# The interface of a minibinder with a CBM-cenC domain-containing protein

The surface covered by the binder consisted mostly of loops, with a short helical stretch and a few strand residues, and it presented glycines, prolines and aromatic rings among polar side chains. It belonged to a CBM-cenC domain-containing protein from Halomonadaceae, of which the sequence used here may be a single domain.

Target sequence: MHRKLFSRGLLLALPWIAVPALAADGHDLTFQGDAGFGGPHGGQAVEAALIDAESGEVLATQSGEVSADADPAFSLDFPGALEEGGSYKVNYWIDSNFGGGTVGSCDEPQQDHQWSRTIEMSDGAVSHVETHDPSSLTAVCDSFE

Starting minibinder, 85 residues: MEDIDESGLDFSPEQFRKLHRLLREYIPIIKAIKRAGASLEEKHAFERFAYRVFKEEIGLTKEQEFQLAQYMYALFDHYFYRGRQ

Predicted complex (target, then binder):
Amino acid sequence: MHRKLFSRGLLLALPWIAVPALAADGHDLTFQGDAGFGGPHGGQAVEAALIDAESGEVLATQSGEVSADADPAFSLDFPGALEEGGSYKVNYWIDSNFGGGTVGSCDEPQQDHQWSRTIEMSDGAVSHVETHDPSSLTAVCDSFE
Amino acid sequence: MEDIDESGLDFSPEQFRKLHRLLREYIPIIKAIKRAGASLEEKHAFERFAYRVFKEEIGLTKEQEFQLAQYMYALFDHYFYRGRQ
Repeated sequence: MHRKLFSRGLLLALPWIAVPALAADGHDLTFQGDAGFGGPHGGQAVEAALIDAESGEVLATQSGEVSADADPAFSLDFPGALEEGGSYKVNYWIDSNFGGGTVGSCDEPQQDHQWSRTIEMSDGAVSHVETHDPSSLTAVCDSFE
Repeated sequence: MEDIDESGLDFSPEQFRKLHRLLREYIPIIKAIKRAGASLEEKHAFERFAYRVFKEEIGLTKEQEFQLAQYMYALFDHYFYRGRQ
């Protein structure tokens, strides 16, 4: 059965046609930043790339906005992305423009704050919470356009 | 005033003198901005301005600019945001 969401014969005004989700073979990753991100980064965009640590392949990207007052300050979901026996890391950046640079573009770590984090695997779904760390910036823009 | 760890800075003695001169000027300003109840947007704008001034005044290599960014990120985290948890 083919689910073509925008048929020519149907000029529907409703943009939210349900796209059938592929049943993922793997486990969900929830990647979060703790409340410590809220002061330094509240209101700023965050983007994360899930990386196959063995091949270096970018498997998926997700984006969000850092909340000034919430705990967690951000939460990004990678549904079904983690295969048993796999090794993964998350490369992420926040559009802080601390050292200048271009809004909406990942720039060098002195301009947009960036991190890389190895994911600790479990037997099922993984929930990872980053502690805000101002001292461990890592260049990750190659994982993003 | 509480010292932020300088061990990550590979600076010459002259670069450290300039850094310390700037810190004596800017830390009181940072404290005043916080005391005045500046918005997050205003604090973020000041952080960007201060980092640019420090880079220009000290005269840094690209590697030293990265080191300074990490130092100043920790400095602002300490004076603007720590103690809220």

All structures and outcomes described here were computational predictions of the interface, and none was measured.

The binder approached with its second and third helices. On helix 2, L40 and H44 lay along the target's G39–G42 segment, while E47, R48 and Y51 gathered around the loop bearing target F98. Helix 3 reached that ring through A69 and F76, faced target P134 and L137 through Q70, Y73 and A74, and met target G39 and P40 through Y81. Each candidate was made from, and compared with, the best design so far, termed the current lead. Mutations always refer to the binder.

## Around the target's F98 loop

For F66L/A69L, predicted binding deteriorated sharply relative to the starting design. On helix 3, F66 had rested against target P109 and L137, and A69 against target F98 and Q110. The candidate could not be placed reliably, so its contacts were unknown. Leucine may have been too bulky for the space alanine occupied, but this pair could not assign the loss to either mutation.

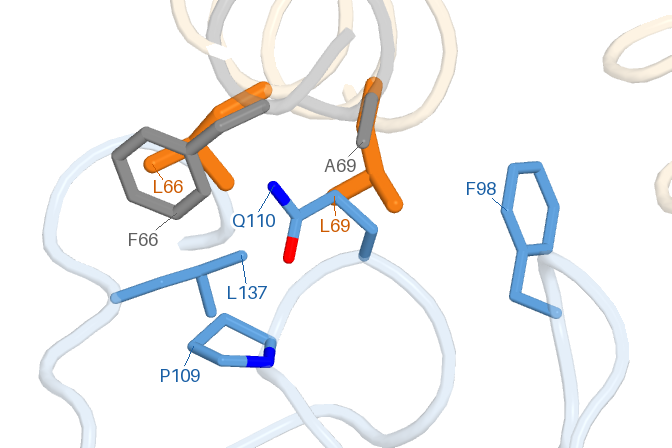
F66L/A69L near target F98, P109, Q110 and L137, with old side chains in gray, new ones in orange and target residues in blue. Throughout, dashed lines are the polar contacts of just the one model drawn; the discussion ignores those that don't recur across predictions.

Introducing E47Y into helix 2 greatly lowered the predicted affinity. The glutamate had lain against target F98, and no dependable arrangement emerged with tyrosine. Although aromatic rings often pair well, there may have been no room for another on this side of the target's phenylalanine.

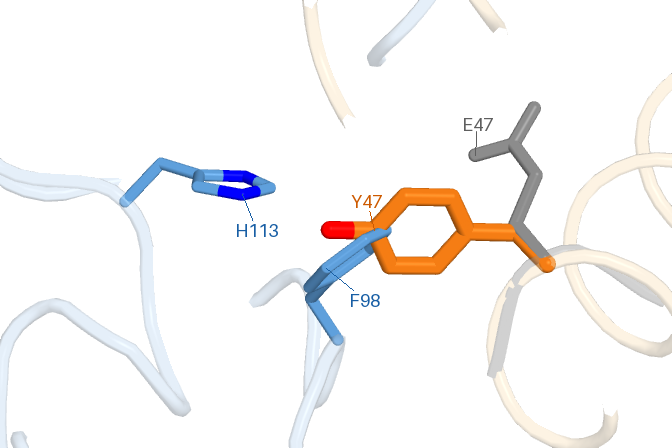
E47Y, superimposed on the earlier design's pose, beside target F98 and H113.

## Along the target's G39–G42 segment

The sequence containing L40F was predicted to bind far more loosely. L40, on helix 2, had covered target G39 and G42, whereas the candidate's position was uncertain. Glycines leave the main chain exposed, and a large, rigid ring plausibly fitted that surface less well than leucine.

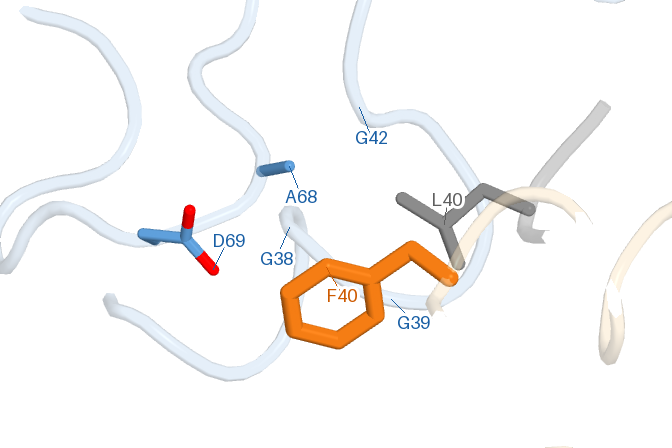
L40F beside target G38, G39, G42, A68 and D69.

The L40Q/A74V variant was modelled as a roughly equivalent binder and was not retained. Q40 replaced leucine's nonpolar contact with hydrogen bonds to the backbone of target G39 and G42, while V74 on helix 3 kept alanine's contact with target P134 and added S135. Binder Q70 also reached target S135, and binder D77 met target P134. However, binder H44 lost its hydrogen bond to target G39 and its packing against P40 and H41, so gains and losses may have cancelled.

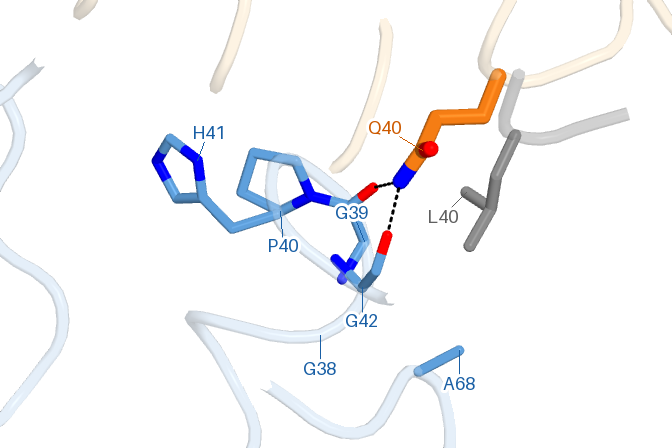
L40Q beside the target's G38–G42 stretch and A68.

With H44S/Q70L, computed binding fell far below that of the current lead. H44 had hydrogen-bonded to target Q44 and the backbone of G39 and P40, its ring lying against P40 and H41. Binder Q70 had bonded to the backbone of target L137. No trustworthy complex was obtained. Serine's short reach and the leucine side chain's inability to hydrogen-bond were both possible causes.

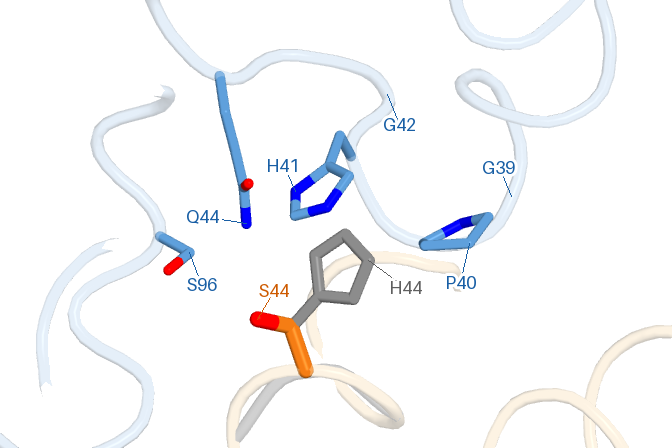
H44S, overlaid on the earlier design's pose, near target G39, P40, H41 and Q44.

## The target's histidines and the binder's tail

Introducing Y73A/D77E left the predicted affinity about the same, and the starting design remained the current lead. Y73 had hydrogen-bonded to target H41 and H132 and nestled among them and H113, W115, P134 and L137; alanine touched only P134. E77 formed a hydrogen bond to target H132, which the shorter aspartate had merely grazed. Binder H44 gained contact with target F98 as binder Y51 and A69 lost it, and A74 left target P134. The new bond may have compensated in part, but the contacts did not explain why so much packing was dispensable.

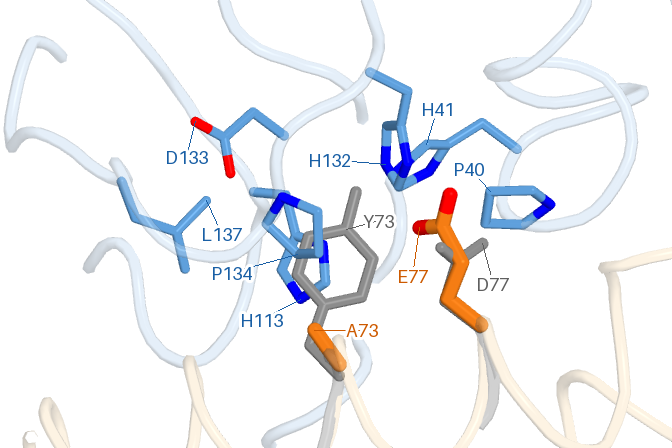
Y73A/D77E among target P40, H41, H113, H132, P134 and L137.

The sequence containing R84F was expected to bind more loosely. Neither residue at this loop position touched the target consistently. Elsewhere, binder Y73 lost its hold on target H41 and W115, while Q70 gained contact with target S135. The penalty therefore appeared indirect, perhaps arising from a shift in how helix 3 sat.

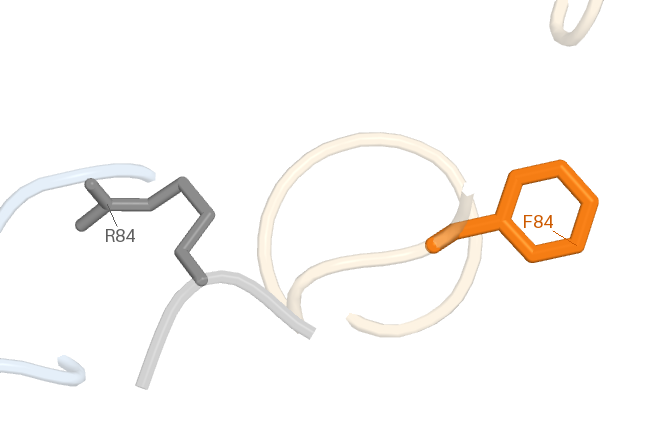
R84F, with the old binder superimposed on the new pose and no target residue near enough to be drawn.

## Binder rings facing target F98 and P40

The Y51E variant was a severely impaired binder in the prediction. Y51, on helix 2, had lain over target F98 and G99, and the candidate found no well-defined placement. Glutamate probably served poorly because it exchanged a broad ring for a charge beside a nonpolar surface.

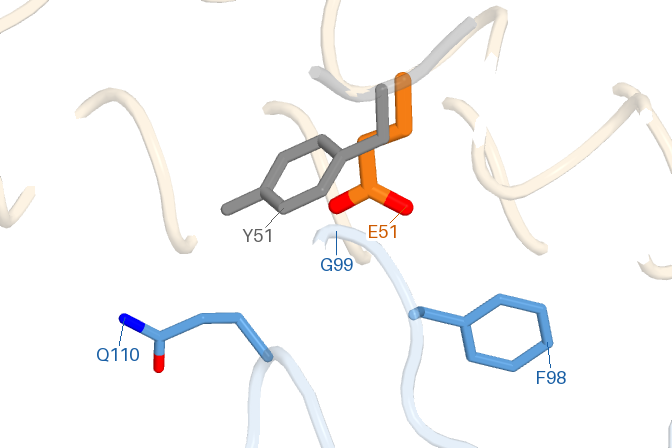
Y51E near target F98, G99 and Q110.

For H44R, predicted binding deteriorated greatly. Histidine had combined hydrogen bonding with a compact fit against target P40 and H41, but the arginine complex was too uncertain to interpret. Arginine also donates hydrogen bonds, which suggested that shape mattered here as well as polarity.

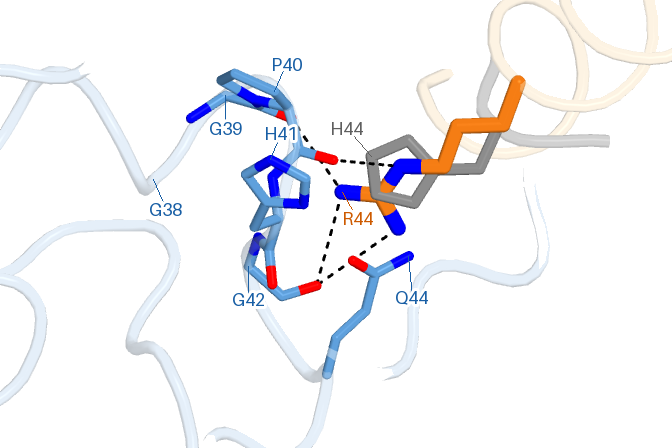
H44R beside the target's G38–G42 stretch and Q44.

Introducing Y81T into helix 3 lowered the computed affinity steeply, leaving no reliable binding mode. The tyrosine had covered target G39 and P40. Aromatic faces pack well against proline and exposed backbone, and threonine was probably too short to do the same.

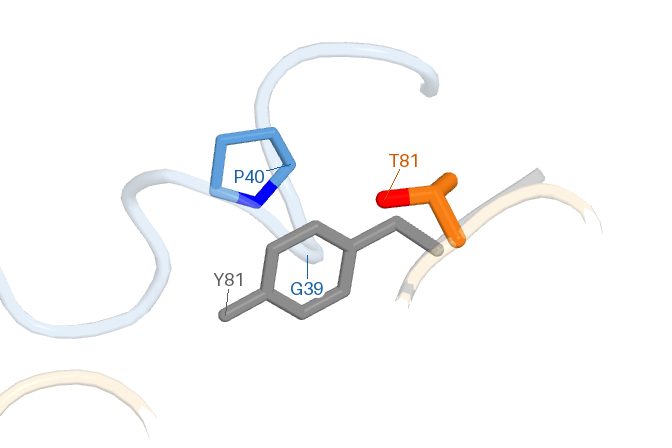
Y81T, laid over the earlier design's pose, with target G39 and P40.

The sequence containing F76Y bound far more loosely in the model. F76, on helix 3, had touched target F98, and the tyrosine's contacts could not be established. Since only a hydroxyl was added, crowding or burial of an unpartnered polar group seemed a likely cause.

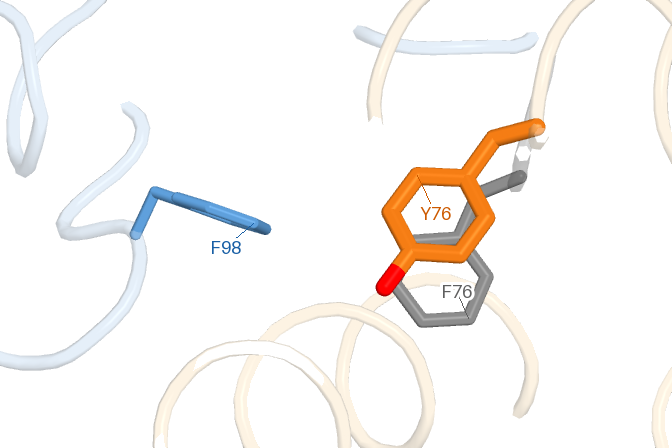
F76Y next to target F98.

The Y81K variant was predicted to be a much poorer binder, with no convincing placement. Lysine offered more reach than threonine towards target G39 and P40, so the two results together suggested that tyrosine's flat ring mattered more than its length.

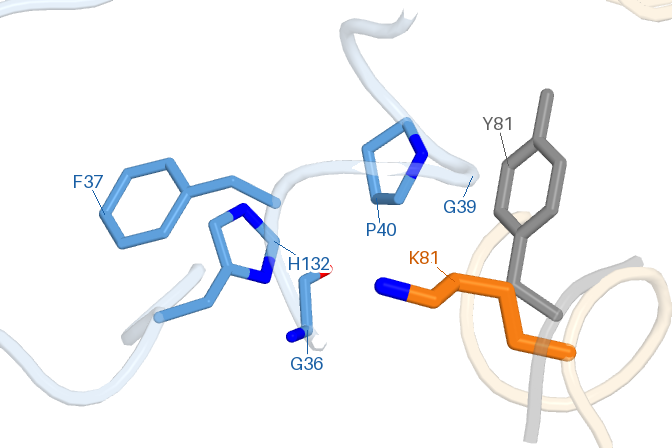
Y81K, superimposed on the earlier design's pose, near target G36, F37, G39, P40 and H132.

## The target's P134 loop and neighbouring surfaces

With A74V alone, predicted binding improved, and this candidate became the current lead. Valine extended alanine's contact with target P134 to S135, while binder Q70 gained packing against target S135 and binder D77 against target P134. A slightly larger nonpolar group apparently filled space beside this loop. By comparison, L40Q had probably offset this benefit in the earlier pair.

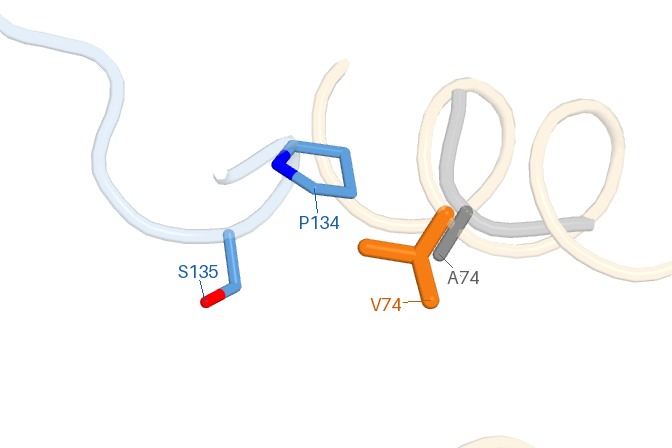
A74V against target P134 and S135.

Introducing H44R into the lead carrying V74 lowered its predicted affinity, and the mutation was discarded. This time the complex was interpretable. Arginine kept the hydrogen bonds to the backbone of target G39 and P40 and bonded to G42 as well, but packed only against H41 and no longer P40. Binder R48 also lost packing against target N97, as did binder F66 against target L137. Extra hydrogen bonding seemingly did not repay the poorer fit.

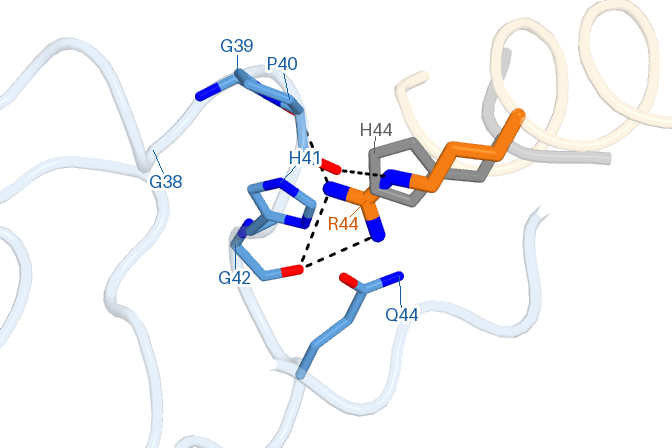
H44R with target G39, P40, H41, G42 and Q44.

The sequence containing F76L was predicted to bind about as tightly as the current lead and was not adopted. Leucine preserved the contact with target F98. Read alongside F76Y, this suggested that the position needed a nonpolar side chain of suitable size, though not necessarily an aromatic one.

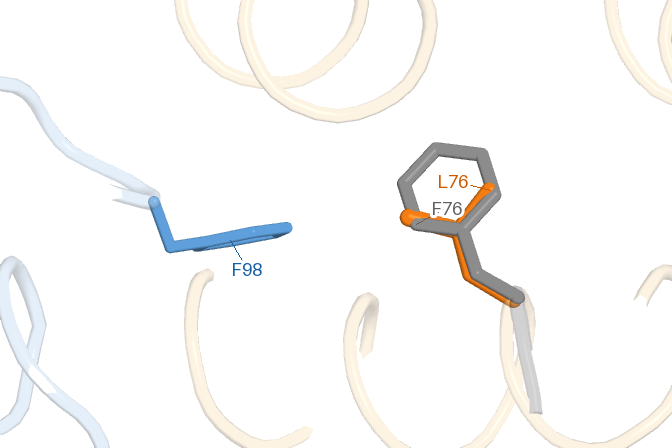
F76L next to target F98.

The D77Y variant was modelled as an improved binder and became the current lead, carrying A74V/D77Y. Aspartate at this helix 3 position had packed only against target P134, whereas tyrosine spanned P40, H132 and P134, a group of rings well suited to an aromatic partner. Binder F66 also gained contact with target E108. These gains apparently outweighed the packing lost by binder E47 against target F98 and by binder R48 against target N97 and F98.

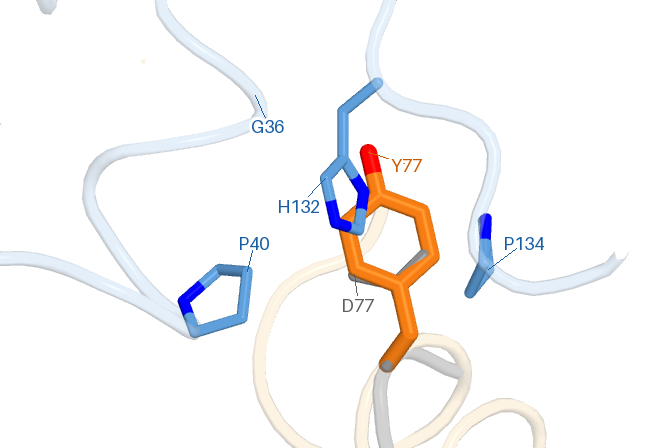
D77Y among target G36, P40, H132 and P134.

## The flanks near target G42 and E108

For L40V/F66L, predicted binding improved over the current lead, and both mutations were kept. Where L40 had rested on target G39 and G42, valine only brushed the surface. L66 retained the phenylalanine's contacts with target E108 and Q110 and added Q111. Binder M72 came against target F98, while V74 lost target S135. Neither mutation was tested alone, so the gain belonged to the pair. The result pointed towards A69L as the cause of the earlier F66L/A69L loss, although the surrounding sequence had since changed.

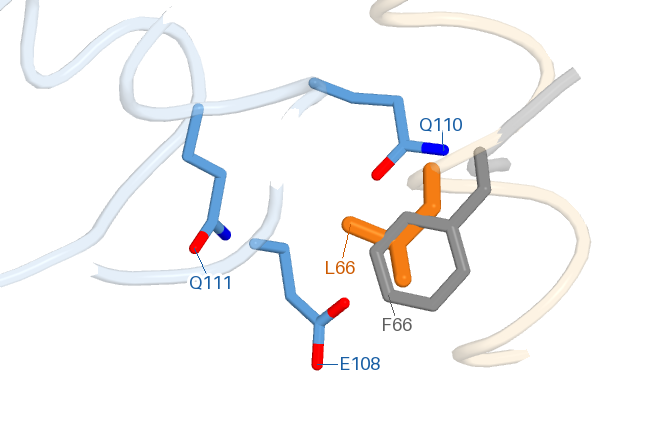
F66L beside target E108, Q110 and Q111.

## The interface as a whole

The best design carried L40V/F66L/A74V/D77Y. It was predicted to bind far better than the starting design, and its interface was modelled with confidence.

Final sequence: MEDIDESGLDFSPEQFRKLHRLLREYIPIIKAIKRAGASVEEKHAFERFAYRVFKEEIGLTKEQELQLAQYMYVLFYHYFYRGRQ

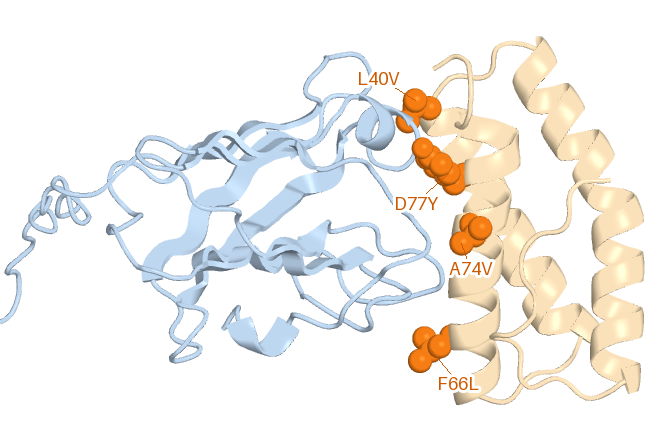
The whole final complex, with the target in pale blue, the binder in pale orange and the side chains changed by L40V/F66L/A74V/D77Y as orange spheres.

The predictions favored a binder that covered the target's prolines and F98 while hydrogen-bonding to exposed backbone. At target G39, P40 and H41, this meant a compact histidine at binder position 44 and an aromatic ring at 81. Around target P134, it meant a small branched hydrophobic residue at 74 and a tyrosine at 77 reaching across to target P40 and H132, each a gain in its own right. Binder Y73 was extensively engaged with the target's histidines, although its removal was tolerated alongside D77E.

Target F98 was best surrounded by an aromatic residue at binder position 51, phenylalanine or leucine at 76 and probably a small residue at 69, with M72 adding contact. Binder R48 and Q70 supplied hydrogen bonds to the backbone of target S96 and P134, respectively, and aliphatic residues at 40 and 66 were favored together. The predictions argued against aromatic bulk at 40, 47 or 84, glutamate at 51, an added hydroxyl at 76, threonine or lysine at 81, and arginine at 44, even where it offered more hydrogen bonding.